Nanobody substitutions against a Rickettsiales ribonuclease P protein

The target is the ribonuclease P protein component from a Rickettsiales bacterium: MMIGHFATLKKRQNFLDIRRNGFSINCNKLVFNIKKNCSESGILKYGITVSKKIGNAVKRNYIKRLIRAVILSNKKNLPIGYSIEIISKKNFKPQYKEFQNDFDFFKKKLVNRKWKVKT

The starting nanobody, numbered sequentially along its chain, is: QVQLQESGGGLVQAGGSLRLSCAASGSIFSIIIMGWYRQAPGKEREQVAGILNRDFTIYADSVKGRFTISRDNDTVYLQMNSLKPEDTAVYYCAAKEFADGSPDGVDVYWGQGTQVTVSS

Backbone model:
Amino acid sequence: MMIGHFATLKKRQNFLDIRRNGFSINCNKLVFNIKKNCSESGILKYGITVSKKIGNAVKRNYIKRLIRAVILSNKKNLPIGYSIEIISKKNFKPQYKEFQNDFDFFKKKLVNRKWKVKT
Amino acid sequence: QVQLQESGGGLVQAGGSLRLSCAASGSIFSIIIMGWYRQAPGKEREQVAGILNRDFTIYADSVKGRFTISRDNDTVYLQMNSLKPEDTAVYYCAAKEFADGSPDGVDVYWGQGTQVTVSS
Repeated sequence: MMIGHFATLKKRQNFLDIRRNGFSINCNKLVFNIKKNCSESGILKYGITVSKKIGNAVKRNYIKRLIRAVILSNKKNLPIGYSIEIISKKNFKPQYKEFQNDFDFFKKKLVNRKWKVKT
Repeated sequence: QVQLQESGGGLVQAGGSLRLSCAASGSIFSIIIMGWYRQAPGKEREQVAGILNRDFTIYADSVKGRFTISRDNDTVYLQMNSLKPEDTAVYYCAAKEFADGSPDGVDVYWGQGTQVTVSS
């Protein structure tokens, strides 16, 4: 049964909010910015950012399609109740396996991150 | 704010089992990342196990195959089997939230800890 719902980020101000006020996890080919949803706890919201500097529209759309496919394959294990921005880095040949490896690293960093003990 | 309360610690002989529980309460209505950490005397606190939602788990290499983390709503459990003297430590429950308004972008909540002592 459905554990949570997926939605896409729509407005530019939502992307900027996550980028400025959220938490970043830097992976090999991708950067993940993450921030808790204020009012929609049962939904994962996501946005994919591929800069025009990376290439033409065909290349950028191909990268977006690969990232969407990886999101779908990971849907059970993504942070429900959060908004994430997934930013493609540049200067690499886009491959599904490399993006999947980055999603695995992202999930491990979410769970296995060491934190300072407050005194 | 979120309050975490551990229970289930104690003294057990090597080879034995314990089950730790951690109940989360307070003003947070969705905690998706929880975990267990431990700190032995003279050592730094280390992650033992973590869970994202209910299905994605990770473990320290030293406990894989012996410890199992699980979660039911806002309660997280750590089943510890085949305990060794090296597992002796204070075990802390932790909850993680990537929250708006946090200076570091991450709020971490800790329990007060429960002592686990494994005698040989």

Every structure and binding outcome here comes from prediction, and none has been measured.

Step 1 combines p.Phe29Gly, p.Gly50Lys, p.Leu52Phe and p.Phe98Leu in the nanobody. Phe29 (CDR1) rests on target Ser41, while Gly50 and Leu52 (CDR2) graze the area around target Val111. Phe98 (CDR3) lies against target Phe23, Ile34, Tyr82 and Leu110, and its backbone hydrogen-bonds to Lys36 and Tyr82. The calculation disfavors the set. No reliable pose emerges; the larger side chains at 50 and 52 may crowd the surface, but no single substitution can be blamed.

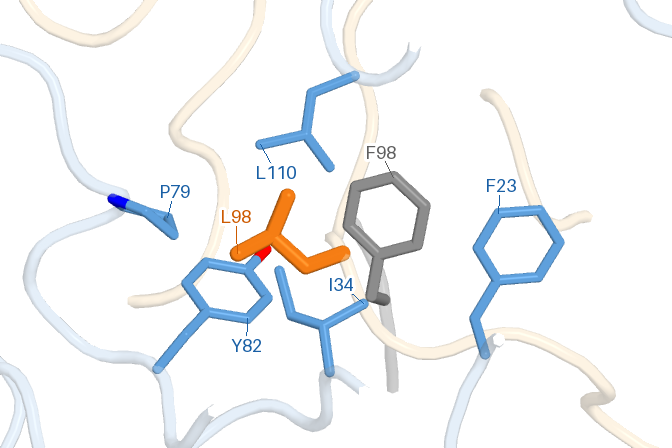
The p.Phe98Leu site overlaid on the earlier pose, with the old side chain gray, the new one orange, and target Phe23, Ile34, Tyr82 and Leu110 blue. Throughout, dashed lines are the polar contacts of just the one model drawn; the text follows the consensus of the predictions, so the two can differ.

Step 2 is p.Ser102Gly, at a CDR3 position with no steady target contact. Computed binding goes down, and the placement becomes uncertain. The contacts do not explain this, though glycine might loosen the loop.

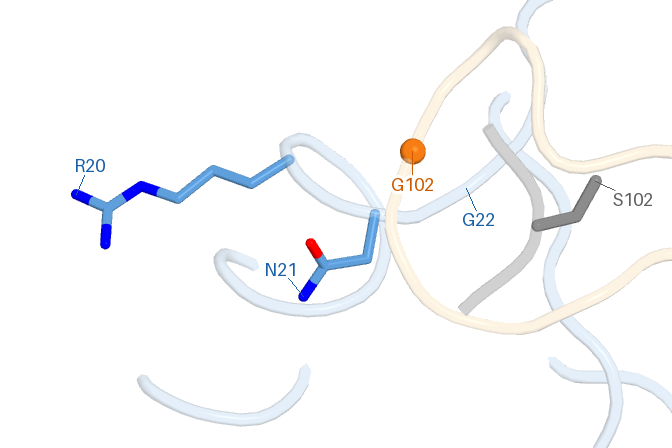
The p.Ser102Gly site overlaid on the earlier pose, near target Arg20, Asn21 and Gly22.

Step 3 makes p.Ile28Tyr in CDR1, where the isoleucine has no lasting contact with the target. The variant underperforms badly in silico and finds no dependable pose. A bulky ring could disturb the shape of CDR1, although the contacts offer no evidence on this.

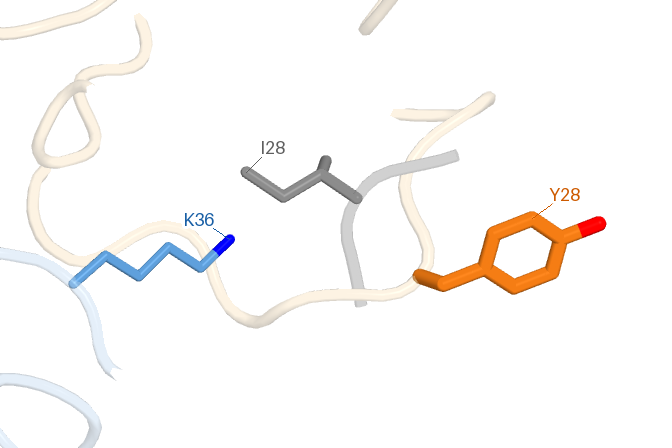
The p.Ile28Tyr site overlaid on the earlier pose, with target Lys36.

Step 4 is p.Ile51Pro, at a CDR2 residue that only brushes target Val111. By the score it is far inferior, and the complex cannot be placed with confidence. Proline lacks a backbone NH and restricts the chain, so it probably distorts the strand leading into the loop.

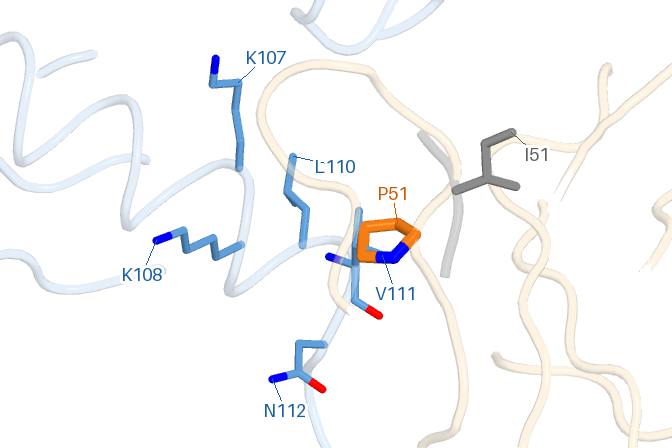
The p.Ile51Pro site overlaid on the earlier pose, near target Lys107, Leu110, Val111 and Asn112.

Step 5 tries p.Ile32Arg in CDR1, where isoleucine sits against target Pro79, Ile80 and Tyr82. Computed binding is about level, and the starting design stays the running best. Arg32 keeps only the Ile80 contact. Its long, flexible aliphatic stem may stand in for part of the isoleucine.

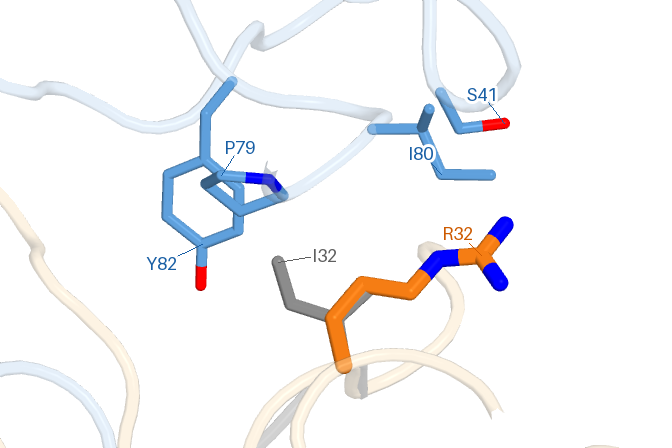
The p.Ile32Arg site with target Ser41, Pro79, Ile80 and Tyr82.

Step 6 brings together p.Ile28Thr, p.Phe29Asp, p.Asn53Gly and p.Phe98Leu. Ile28 has no steady partner, Phe29 touches target Ser41, Asn53 (CDR2) hydrogen-bonds to the backbone of target Lys76 and Leu78, and Phe98 occupies the hydrophobic patch around target Tyr82. The modelled interaction gets stronger, and all four substitutions enter the running best.

The pose shifts. Thr28 still has no steady contact, Asp29 stays on Ser41, and Gly53 lightly touches target Lys76 and Asn77. Leu98 retains Ile34, Leu110 and Tyr82, including the hydrogen bond to Tyr82, but gives up Phe23 and Lys36. Nanobody Arg54 gains a backbone hydrogen bond with Lys76, Asp55 bonds to Asn77, and Ile33 reaches target Val111, while nanobody Gln47 loses its bond to Val111. Glycine may let CDR2 settle differently, and aspartate plausibly suits this basic target, but neither is tested alone.

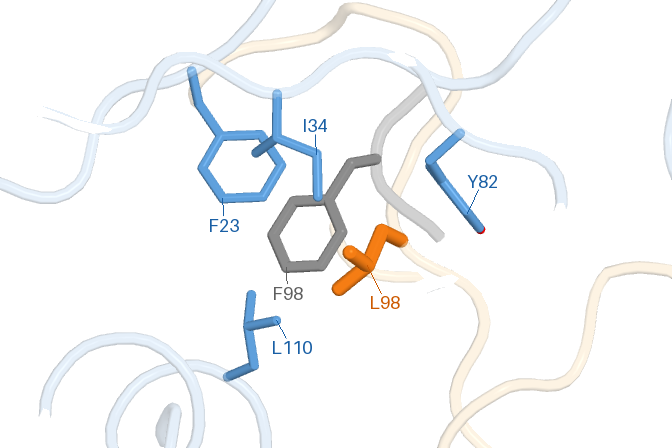
The p.Phe98Leu site with target Phe23, Ile34, Tyr82 and Leu110.

Step 7 combines p.Ser30Asp, p.Leu52Tyr, p.Glu97Ile and p.Asp100Glu. The backbone of Ser30 (CDR1) bonds to target Tyr82, and Leu52 now lies against target Asn77, Lys107 and Val111. In CDR3, Glu97 forms a salt bridge with target Lys36, which Asp100 only skims. Computed binding drops sharply, with no trustworthy pose. Removing the salt bridge and forcing a ring into position 52 are both plausible causes.

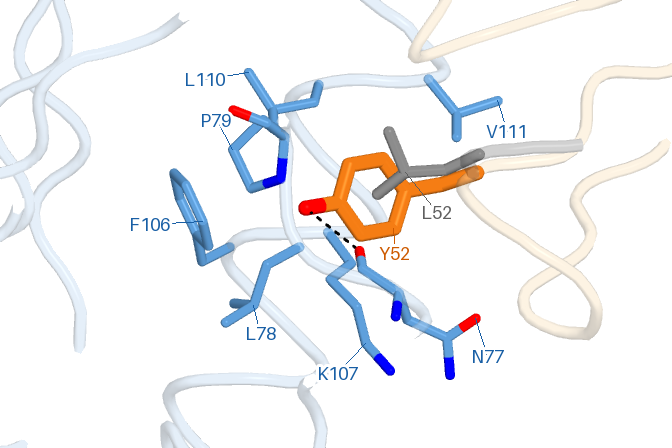
The p.Leu52Tyr site with target Asn77, Pro79, Lys107, Leu110 and Val111.

Step 8 makes p.Ser30Thr, p.Ile32Ser, p.Ile33Arg and p.Ala94Ser. In CDR1, Ser30 bonds to target Tyr82, Ile32 touches Pro79 and Tyr82, and Ile33 meets Leu110 and Val111; Ala94, at the base of CDR3, has no steady contact. The calculation strongly disfavors this combination and yields no reliable arrangement. Replacing both isoleucines with polar residues probably leaves the target's hydrophobic surface poorly matched, though the individual effects are unresolved.

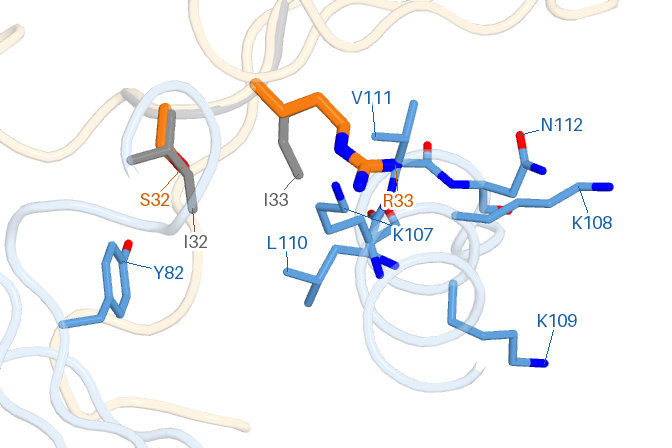
The p.Ile33Arg and p.Ile32Ser sites overlaid on the earlier pose, with target Tyr82, Lys107, Leu110 and Val111.

Step 9 is p.Ile32Trp alone, replacing the side chain that rests on target Pro79 and Tyr82. It underperforms in silico, and its docking is uncertain. Since arginine was tolerated here in the starting design, the rigid width of the indole is a likelier problem than length.

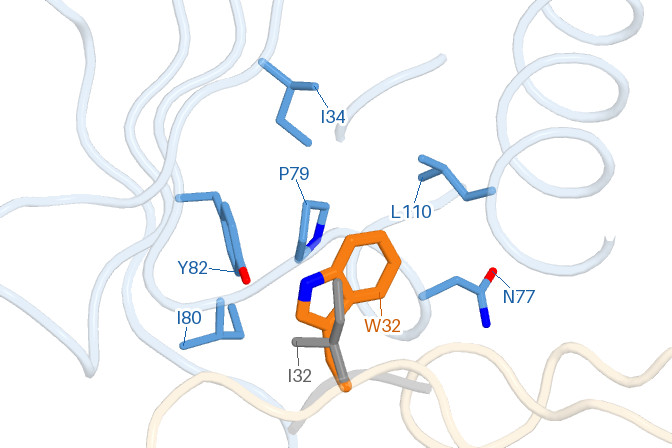
The p.Ile32Trp site with target Ile34, Pro79, Ile80 and Tyr82.

Step 10 groups p.Ile33Leu, p.Leu98Phe, p.Gly101Asp and p.Ser102Val. Ile33 contacts target Leu110 and Val111, Leu98 contacts Ile34, Tyr82 and Leu110, and Gly101 and Ser102 in CDR3 just reach target Asn21. The modelled interaction gets much weaker, with no convincing pose. The substitutions at 101 and 102 could restrict the loop, and the result cannot be pinned on restoring Phe98.

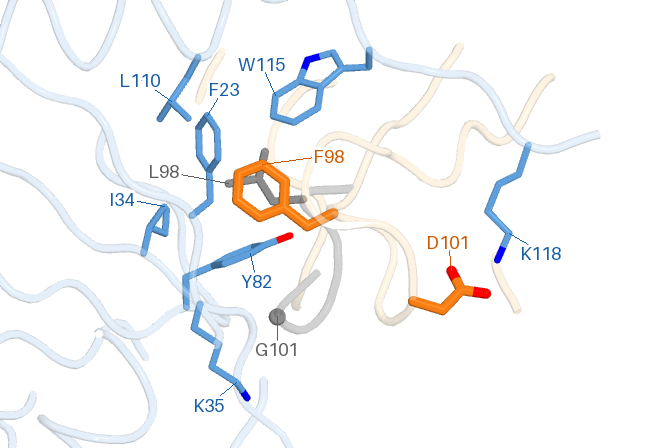
The p.Leu98Phe and p.Gly101Asp sites with target Phe23, Ile34, Tyr82, Leu110 and Trp115.

Step 11 is p.Ile58Ser, at a CDR2 residue that leans on target Val111. The variant is superior by the score and becomes the running best. Ser58 hydrogen-bonds to target Asn112, so a small hydroxyl side chain seems to suit this polar edge. The predicted gain comes even though nanobody Ile32 loses contact with Tyr82 and Ile33 with Val111.

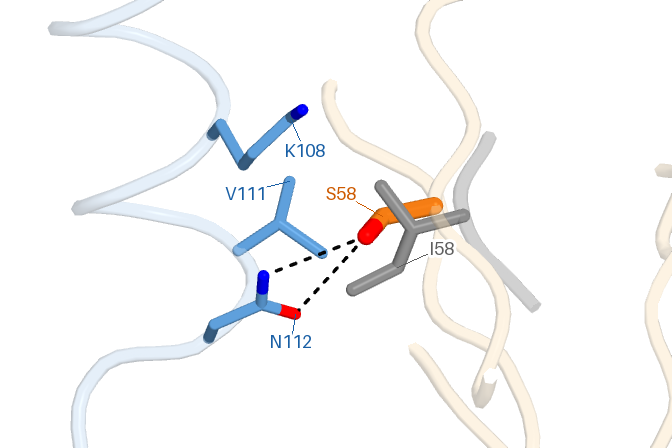
The p.Ile58Ser site with target Lys108, Val111 and Asn112.

Step 12 makes p.Phe56Thr in CDR2, where the ring lies across target Asn77, Lys107, Lys108 and Val111. Computed binding goes up by a large margin, and Thr56 is carried forward. Threonine keeps all those partners except Asn77, and the pose shifts again. Nanobody Asp29 now meets target Ser41 and Gly42, and Ser30 meets Lys36. Meanwhile, nanobody Ile33 leaves Leu110, Leu52 leaves Asn77, and Arg54 loses its backbone bond with Lys76. A compact, partly polar residue probably fits this lysine-rich helix better and lets the nanobody reseat.

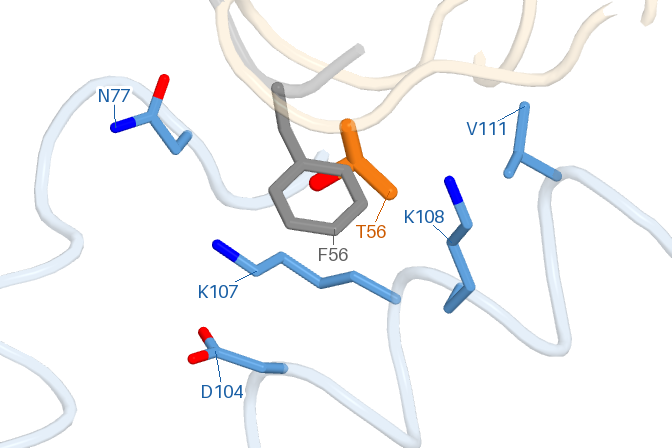
The p.Phe56Thr site with target Asn77, Lys107, Lys108 and Val111.

Step 13 is p.Asp55Gly. This CDR2 aspartate touches and hydrogen-bonds to target Asn77 and forms a salt bridge with target Lys107. The variant is far inferior by the score, and no firm pose remains. Glycine can make neither side-chain interaction, which likely removes an anchor for the loop.

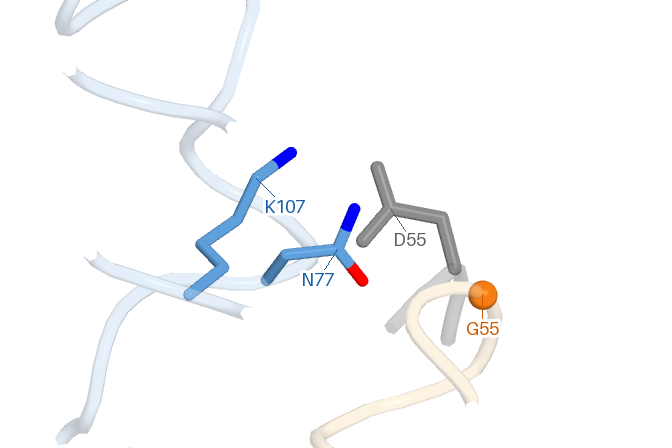
The p.Asp55Gly site with target Asn77 and Lys107.

Step 14 tries p.Lys96Leu, at a CDR3 residue with no steady target contact in the running best. The calculation disfavors it. Leu96 grazes target Trp115, and nanobody Ser58 settles against Asn112. These contacts do not account for the decline.

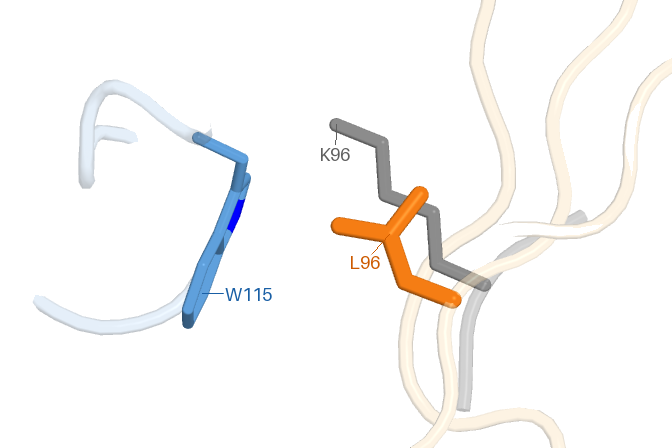
The p.Lys96Leu site with target Trp115.

Step 15 is p.Asp100Glu, at the CDR3 position that skims target Lys36. The modelled interaction is essentially unchanged, and the running best keeps aspartate. Glu100 lightly touches target Lys36 and Asn37. With the same charge and only marginal contact, the extra length apparently matters little.

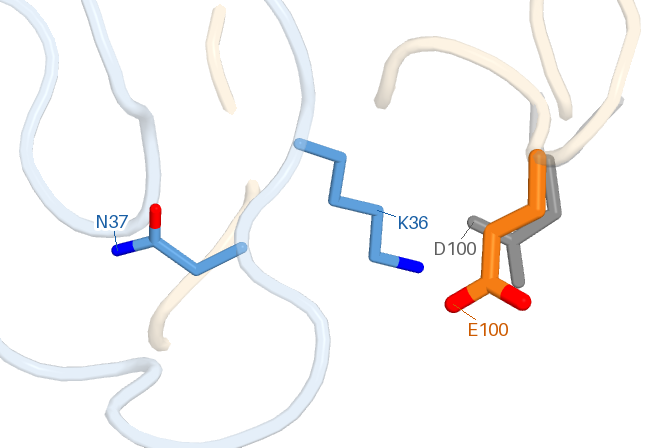
The p.Asp100Glu site with target Lys36 and Asn37.

Step 16 makes p.Arg54Val in CDR2. The arginine sits near the like charge of target Lys76, and its backbone hydrogen-bonds to target Asn77. Computed binding falls steeply. Val54 keeps that bond, but nanobody Asp55 loses its salt bridge with Lys107 and Asp29 loses contact with Gly42. A beta-branched residue may reshape the turn, outweighing any relief of charge repulsion.

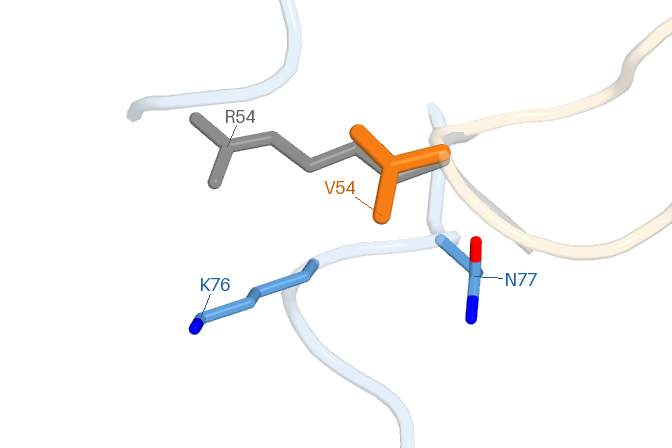
The p.Arg54Val site with target Lys76 and Asn77.

Step 17 is p.Asp55Ser, again replacing the partner of target Asn77 and Lys107. It underperforms the running best in silico. Ser55 preserves the hydrogen bond to Asn77 but loses the salt bridge, and nanobody Arg54 is no longer close to Lys76. The decline is milder than with glycine, suggesting that both the hydrogen bond and the negative charge contribute.

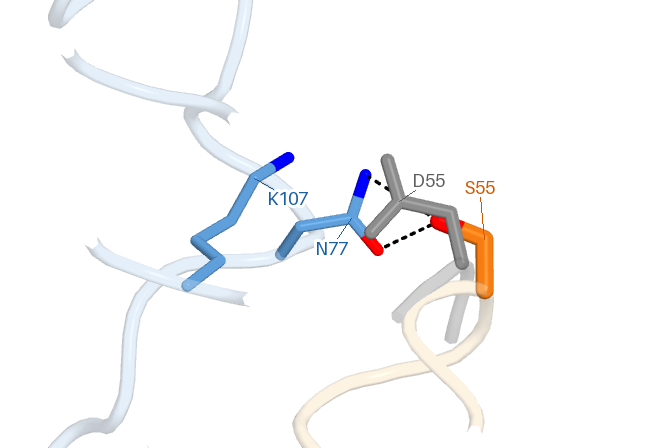
The p.Asp55Ser site with target Asn77 and Lys107.

The overall best is the design from step 12, carrying p.Ile28Thr, p.Phe29Asp, p.Asn53Gly, p.Phe56Thr, p.Ile58Ser and p.Phe98Leu. It far outperforms the start in silico, and its interface is predicted with confidence.

Its sequence is: QVQLQESGGGLVQAGGSLRLSCAASGSTDSIIIMGWYRQAPGKEREQVAGILGRDTTSYADSVKGRFTISRDNDTVYLQMNSLKPEDTAVYYCAAKELADGSPDGVDVYWGQGTQVTVSS

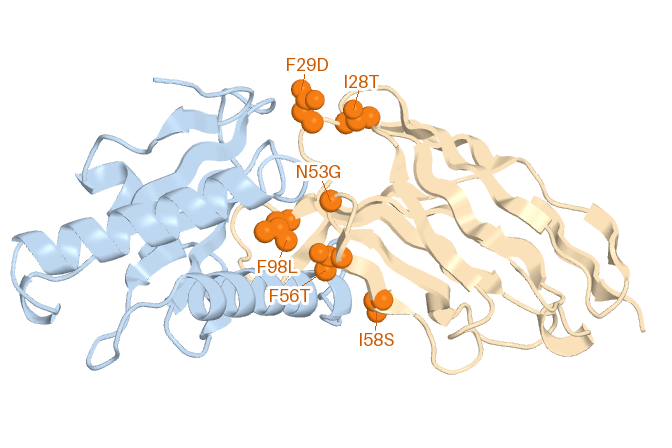
The whole final complex, with the target pale blue, the nanobody pale orange, and side chains that differ from the start as orange spheres.

For this target, the predictions favor a CDR2 with compact, polar side chains facing the stretch from target Lys107 to Asn112. The clearest evidence supports Thr56 against Lys107, Lys108 and Val111, Ser58 bonding to Asn112, and an acidic Asp55 linking Asn77 and Lys107. Nanobody Arg54 is preferred to valine despite its positively charged neighbor.

In the final model, aliphatic nanobody residues cover the hydrophobic surface: Ile32 on target Pro79 and Tyr82, Ile33 on Val111, Leu52 on Leu110 and Val111, and Leu98 on Ile34, Tyr82 and Trp115. Nanobody Glu97 and Asp104 pair with target Lys36 and Lys116, respectively, while nanobody Val106 lies on Trp115 and Val117 and makes backbone bonds with Lys116 and Lys118. Apart from position 32, none of these is tested singly, so their support is less direct.

The predictions argue against large rings at nanobody positions 28, 32 and 56, proline at 51, and removing the charge at 55. They also disfavor glycine at 102 and leucine at 96, so a residue with little visible contact is not necessarily free to change.